The starting design is a 77-residue helical minibinder set against VapC, a bacterial ribonuclease.

Target sequence: MIAVDTNIVVRLLVADDPLQHAASTRLFQEHEVLVPDTVMLETEWVLRFAYRFEPAQVVRGLRGLFGLPNVHTAQAAAVAQALRWHEADGLDFADALHLAQCQHLDTLKTFDRKFIQRAAALGACRVEAPQ

Starting design: MTAKELMELYEKNPEEVVEFLEELAKDPKLAKDASILLGLVGVASKYPERSKESAEVIEEALGNPEILEKIEKKFLS

Predicted structure:
């Protein structure tokens, strides 16, 4: 099993350097690959803001990558839940991943009112401001 | 054309499929869907029976009628 950083994942998903794309493709074809959760977060941000992908296309790219049988994440269940919340419930991907990783706890504290409002209906842990 | 058919084309001639998808990706209107196809088709083709979610994503990108028309014109006589 090998690990990859954000640059390897971006070159797999973005067709702006044919040689690096081919090299990334070979890595994913030849290995079991760990994509760290932080790389998933950074990849989402890079595709949206550096490459101007629409949010739906970012979700499709991440779903496709995560759907590969040789691609692993440290907390696969949390990533899968985060993608569902992001796509279906409009939660920002970083917020969704943080909530999925922490939903076994009593509460997640935040000042982000939008996060609090969107999480209230999800049945995870309480998301609330400090009192 | 289906995601399975595209993956089969990739297995037979990966360089031709990659080169064509890279050309499609140069068009700003097609770039993001073509890039998704380019990123996934080669890896998913190694695991055709275990890549159902990835194949669904490939199928969704092939739902772009301009991409589908161009791929079919190139690879289906």

The binder's third helix does most of the touching, reaching from the target's Phe53 and Gln57 past His21 to Phe28 and Gln29. The following loop covers target Pro69, and the fourth helix lies along target Arg60, Arg63 and Gly64.

Nothing here is measured in a lab: structures and outcomes alike are computed. Each round alters the baseline, meaning the best design so far.

## Round 1: Ser35

Problem: Would leucine in place of Ser35 make the binder better?

Solution: Probably not; it looks far worse. Serine only grazes the target stretch from Leu12 to Ala15, and with leucine the binder has no reliable predicted placement. A bulky, branched side chain may not fit there.

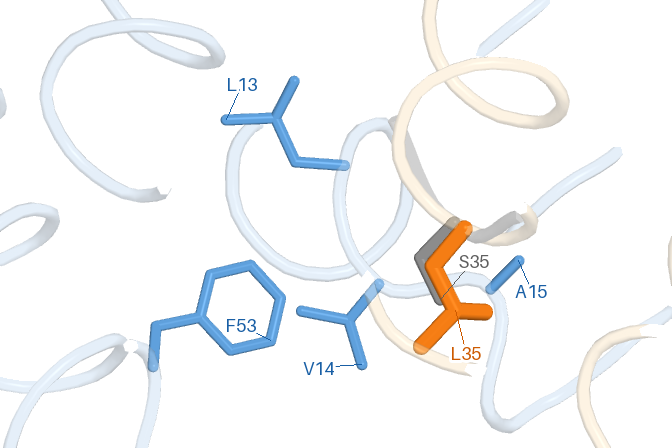
Leucine (orange) in place of binder Ser35 (gray), with target Leu13, Val14, Ala15 and Phe53 in blue. In every panel, a dashed line is a polar contact in that particular model; the text goes by what most predictions agree on, which may be fewer bonds.

## Round 2: Ser35 and Ile36

Problem: What is the net effect of asparagine in place of Ser35 and methionine in place of Ile36?

Solution: No net effect is predicted, so the baseline stays. Asparagine hydrogen bonds to the target's Val14 backbone, while methionine meets its Phe53, Arg60 and Gly61. Both make closer contact than their predecessors, but binder Tyr10 and Ser54 lose hydrogen bonds, perhaps cancelling the gain.

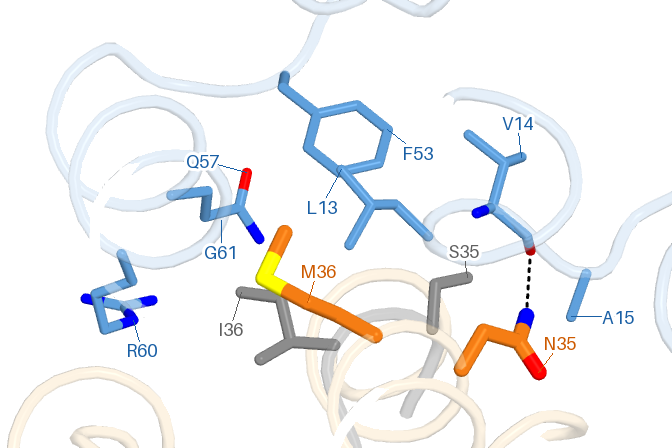
Asparagine and methionine in place of Ser35 and Ile36, near target Val14, Phe53 and Arg60.

## Round 3: Lys32

Problem: Is proline in place of Lys32 a help, a hindrance or neither?

Solution: A predicted help, and it joins the baseline. Both residues rest against target Phe53 and Gln57, so the contacts do not explain the gain. Proline restricts the backbone and often suits the start of a helix, so it may steady this end of the third helix.

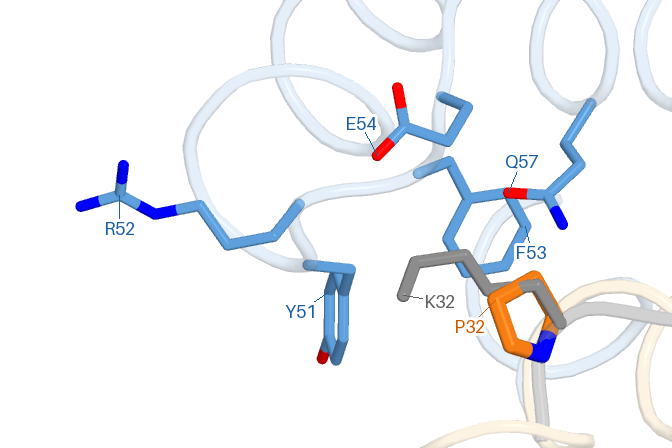
Proline in place of Lys32, beside target Phe53 and Gln57.

## Round 4: Gly39 and Glu60

Problem: Would serine in place of Gly39 and isoleucine in place of Glu60 tighten or loosen the grip?

Solution: Loosen it, the prediction says. Serine adds hydrogen bonds to target Leu12 and His21, which glycine hardly reaches. Isoleucine, however, gives up the salt bridge to target Arg63, and binder Tyr10 loses its hydrogen bond. Lost charge pairing or crowding at position 39 could be responsible.

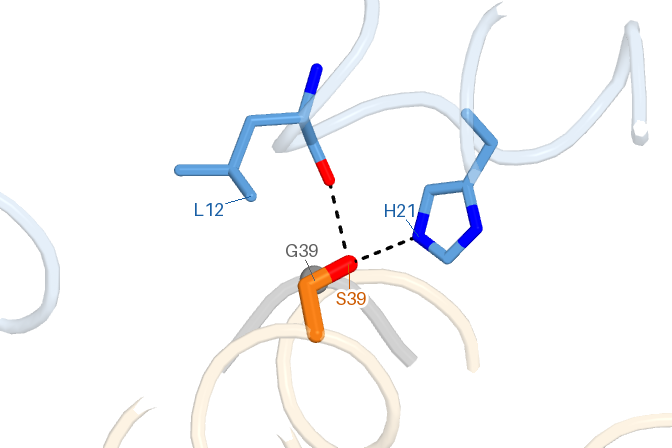
Serine in place of Gly39, with target Leu12 and His21.

## Round 5: Lys46 and Val57

Problem: Would leucine in place of Lys46 and tyrosine in place of Val57 improve the binder?

Solution: Probably not; it looks much worse. Leucine keeps lysine's contact with target Gln29. Tyrosine still meets target Arg63 and Gly64 but loses valine's contact with Arg60. Its ring may be too large between the helices, though the pair leaves the cause open.

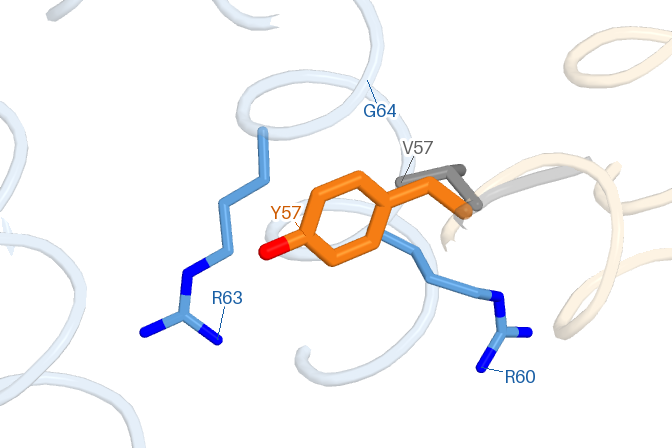
Tyrosine in place of Val57, facing target Arg60, Arg63 and Gly64.

## Round 6: Pro32 and Ile36

Problem: What happens to binding with lysine in place of Pro32 and glycine in place of Ile36?

Solution: A large net loss is predicted. Both original residues lean on target Phe53 and Gln57, and without them no dependable arrangement emerges. Besides the loss of the helpful proline, glycine removes a hydrophobic side chain and may weaken the helix.

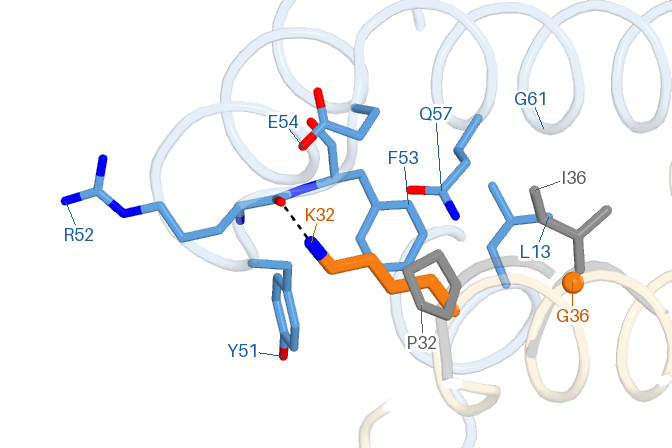
Lysine and glycine in place of Pro32 and Ile36, near target Phe53, Gln57 and Gly61.

## Round 7: Glu22 and Val43

Problem: What is the verdict on leucine in place of Glu22 and histidine in place of Val43?

Solution: A severe hindrance, as modelled, leaving the binder's placement uncertain. In the baseline, Glu22 touches target Pro18, and Val43 nestles against target Phe28 and Leu68. That greasy patch plausibly resists a larger, polar histidine, but neither change is tested alone.

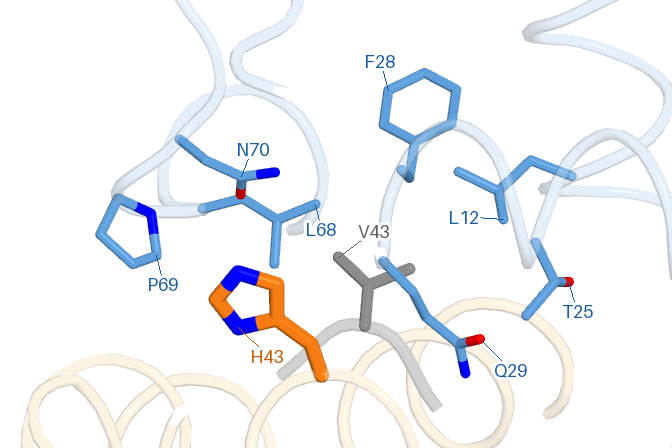
Histidine in place of Val43, near target Phe28 and Leu68.

## Round 8: Tyr47

Problem: Would phenylalanine in place of Tyr47 tighten or loosen the grip?

Solution: Neither, by prediction, so tyrosine stays. Both rings lie against target Pro69 and Asn70, suggesting that the hydroxyl adds little here.

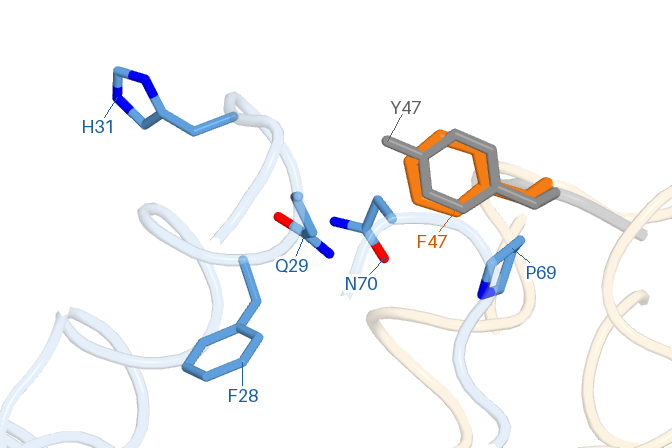
Phenylalanine in place of Tyr47, beside target Pro69 and Asn70.

## Round 9: Tyr10

Problem: Would phenylalanine in place of Tyr10 make the binder better?

Solution: Probably not; it looks worse. This tyrosine hydrogen bonds to target Gln29, whereas phenylalanine finds no lasting contact. Removing a hydroxyl seems to matter when it has a partner.

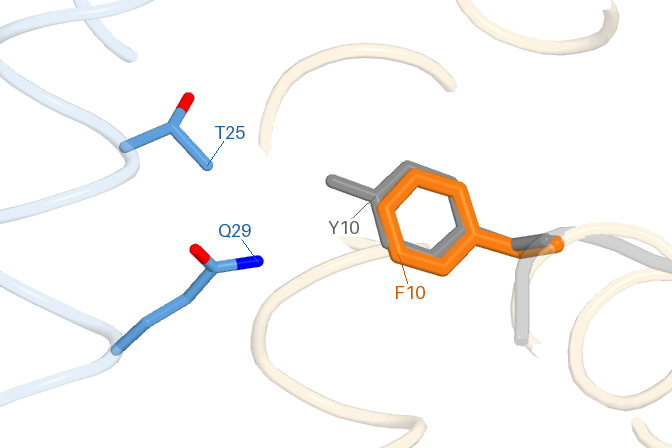
Phenylalanine in place of Tyr10, with target Thr25 and Gln29.

## Round 10: Glu22 and Gly42

Problem: What is the net effect of leucine in place of Glu22 and glutamine in place of Gly42?

Solution: A net gain in predicted binding, and both carry forward. Glutamine keeps glycine's backbone hydrogen bond to target Gln29, adds one to His21 and rests on Thr25. Leucine trades contact with target Pro18 for a faint brush with Ala15, and binder Tyr10 loses its hydrogen bond. Glutamine looks the likelier contributor, though this round cannot separate them.

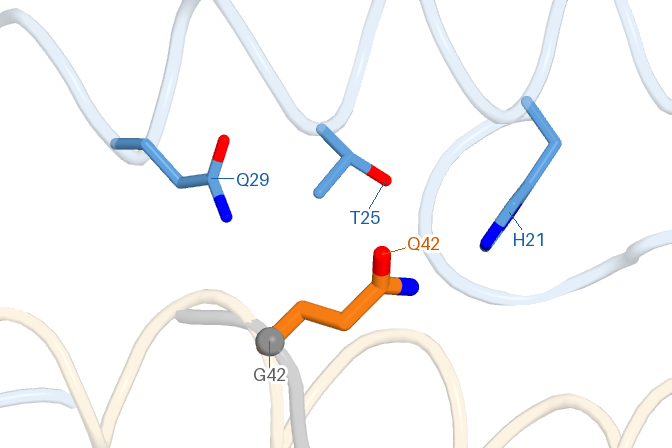
Glutamine in place of Gly42, with target His21, Thr25 and Gln29.

## Round 11: Leu22 and Lys46

Problem: Is phenylalanine in place of both Leu22 and Lys46 a help or a hindrance?

Solution: Neither, really, in the prediction, and the baseline holds. Binder Phe22 reaches target Ala15, Pro18 and His21, while Phe46 meets target Gln29 as lysine does. Touching more of the target does not automatically improve a design.

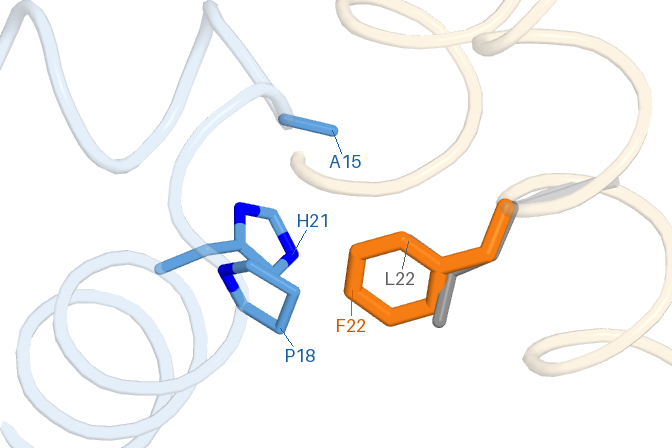
Phenylalanine in place of Leu22, near target Ala15, Pro18 and His21.

## Round 12: Leu9 and Lys46

Problem: Would isoleucine in place of Leu9 and leucine in place of Lys46 tighten or loosen the grip?

Solution: Tighten it, as computed, and both enter the baseline. Position 9 has no consistent target contact either way, and position 46 stays against target Gln29. The new contacts appear elsewhere: binder Ile36 meets target Arg60, Ser54 bonds to the target's Gly67 backbone, and Glu56 forms a salt bridge with target Arg63. Either change might subtly reseat the helices. Leucine's presence here also points suspicion at the tyrosine in round 5.

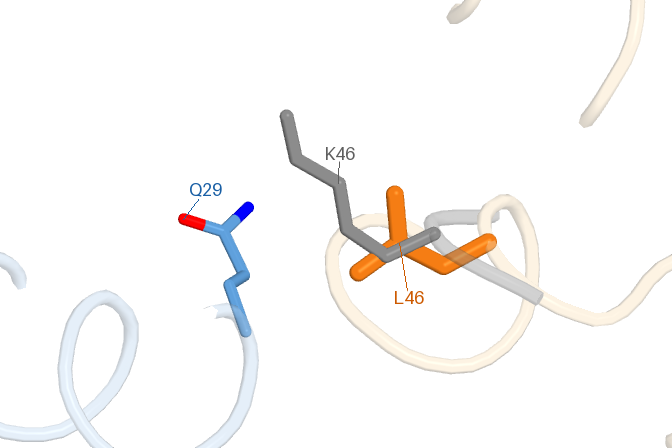
Leucine in place of Lys46, beside target Gln29.

## Round 13: Leu38

Problem: Would phenylalanine in place of Leu38 improve the binder?

Solution: Probably not; it looks far worse. Leucine sits against target His21, and phenylalanine keeps that contact while adding Ala15. The contacts do not explain the drop, although the rigid ring may fit awkwardly.

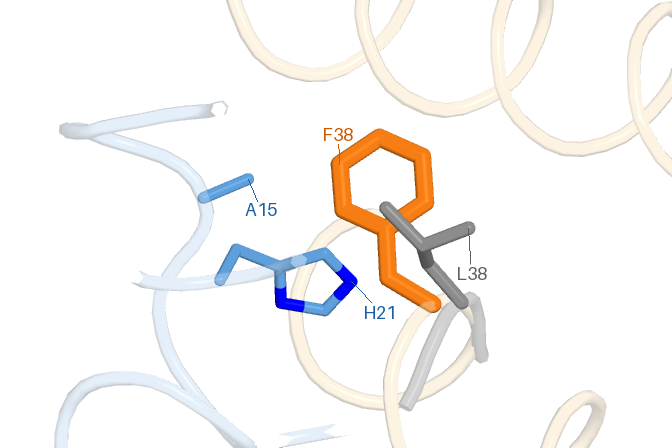
Phenylalanine in place of Leu38, with target Ala15 and His21.

## Round 14: Gln42

Problem: What happens to binding with glycine in place of Gln42?

Solution: A large net loss is predicted. The backbone bond to target Gln29 survives, but the contacts with His21 and Thr25 vanish, as does binder Glu56's salt bridge. This reversal isolates glutamine's side chain and supports its role in round 10.

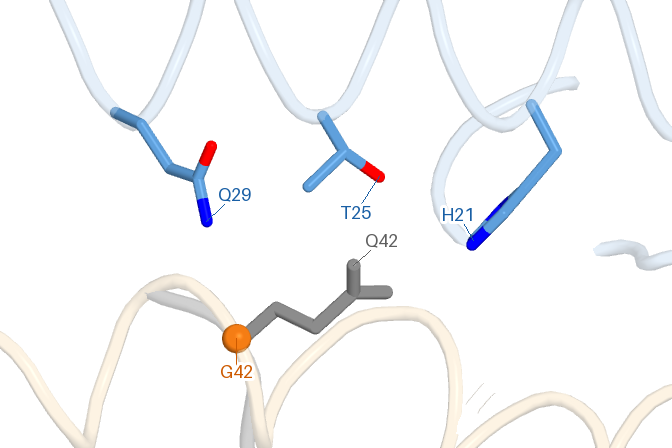
Glycine in place of Gln42, with target His21, Thr25 and Gln29.

## Round 15: Ser35

Problem: Is alanine in place of Ser35 a help, a hindrance or neither?

Solution: A predicted hindrance. In this baseline, serine touches target Val14 and Ala15 and hydrogen bonds to the latter's backbone. Alanine keeps the touch but loses the bond, so smallness alone appears insufficient.

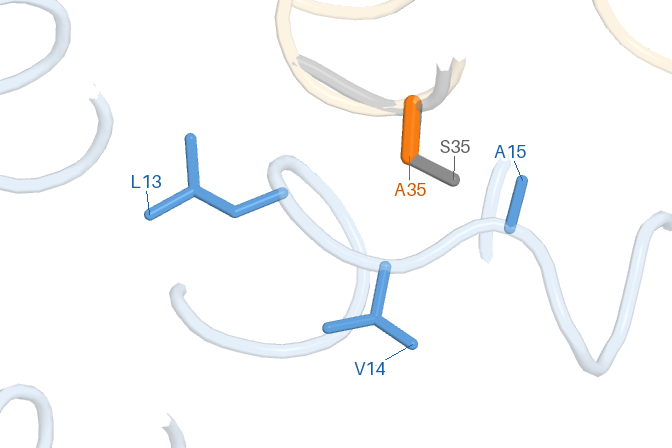
Alanine in place of Ser35, beside target Leu13, Val14 and Ala15.

## Round 16: Pro32 and Arg50

Problem: Would valine in place of Pro32 and glutamate in place of Arg50 tighten or loosen the grip?

Solution: Loosen it, as modelled. Valine still meets target Phe53 and Gln57, and glutamate still meets Pro69. However, binder Asp33 loses its hydrogen bond to target Gln57, and Ile36 leaves target Phe53. That fits a steadying role for proline, but the charge reversal may also matter.

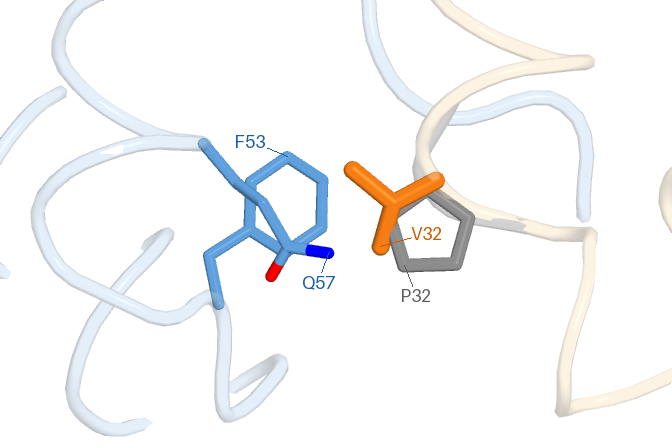
Valine in place of Pro32, beside target Phe53 and Gln57.

## Round 17: Ser35 and Leu38

Problem: Would methionine in place of Ser35 and threonine in place of Leu38 make the binder better?

Solution: Probably not; it looks worse. Methionine reaches target Phe53 but forfeits serine's hydrogen bond to Ala15. The shorter threonine only skims target His21, where leucine makes fuller contact. Either loss could account for the result.

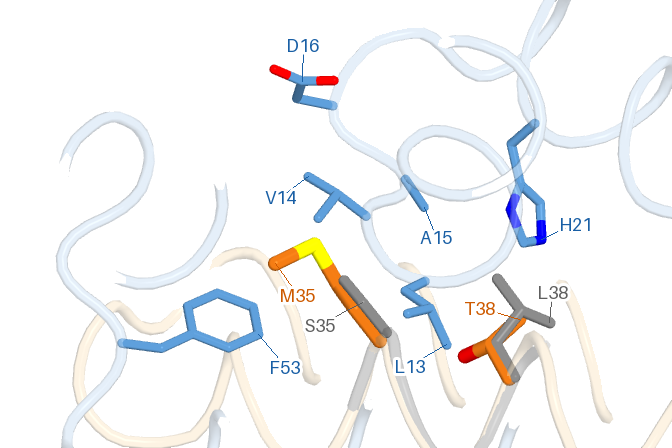
Methionine and threonine in place of Ser35 and Leu38, near target Ala15, His21 and Phe53.

## What VapC wants from a binder

The best design is the baseline from round 12, carrying Ile9, Leu22, Pro32, Gln42 and Leu46. It is predicted to be far better than the start, with a confidently modelled interface.

Final design: MTAKELMEIYEKNPEEVVEFLLELAKDPKLAPDASILLGLVQVASLYPERSKESAEVIEEALGNPEILEKIEKKFLS

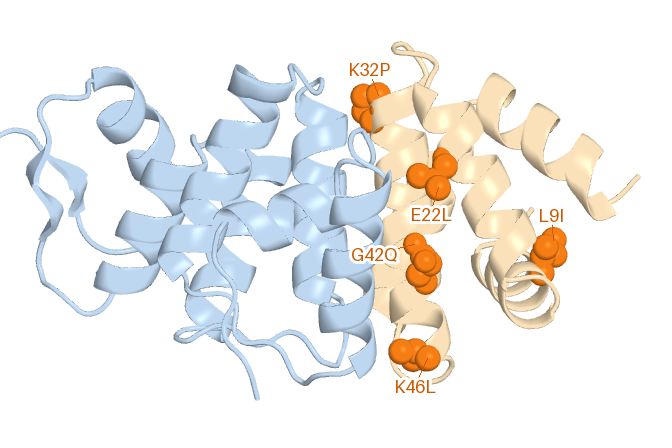
The final complex, with the target pale blue, the binder pale orange and side chains that differ from the start as orange spheres.

The predictions favor an interface carried by the binder's third helix: proline at 32 beside target Phe53, a small hydrogen bond donor at 35 facing the target's backbone, and glutamine at 42 reaching target His21 and Thr25. Medium-sized hydrophobic residues at 36, 38 and 43 fill the spaces between. Ile9, Leu22 and Leu46 arrive in paired changes, so their individual worth is unresolved.

Beyond that helix, either tested ring serves at binder position 47, while tyrosine is preferred at 10, at least while it bonds to target Gln29. The favored design keeps a compact valine at 57 and acidic residues at 33, 56 and 60 opposite target Arg60 and Arg63.

The predictions argue against leucine or alanine at 35, phenylalanine at 38 and glycine at 42. More tentatively, from paired changes, they discourage glycine at 36, histidine at 43, tyrosine at 57 and removing the charge at 60.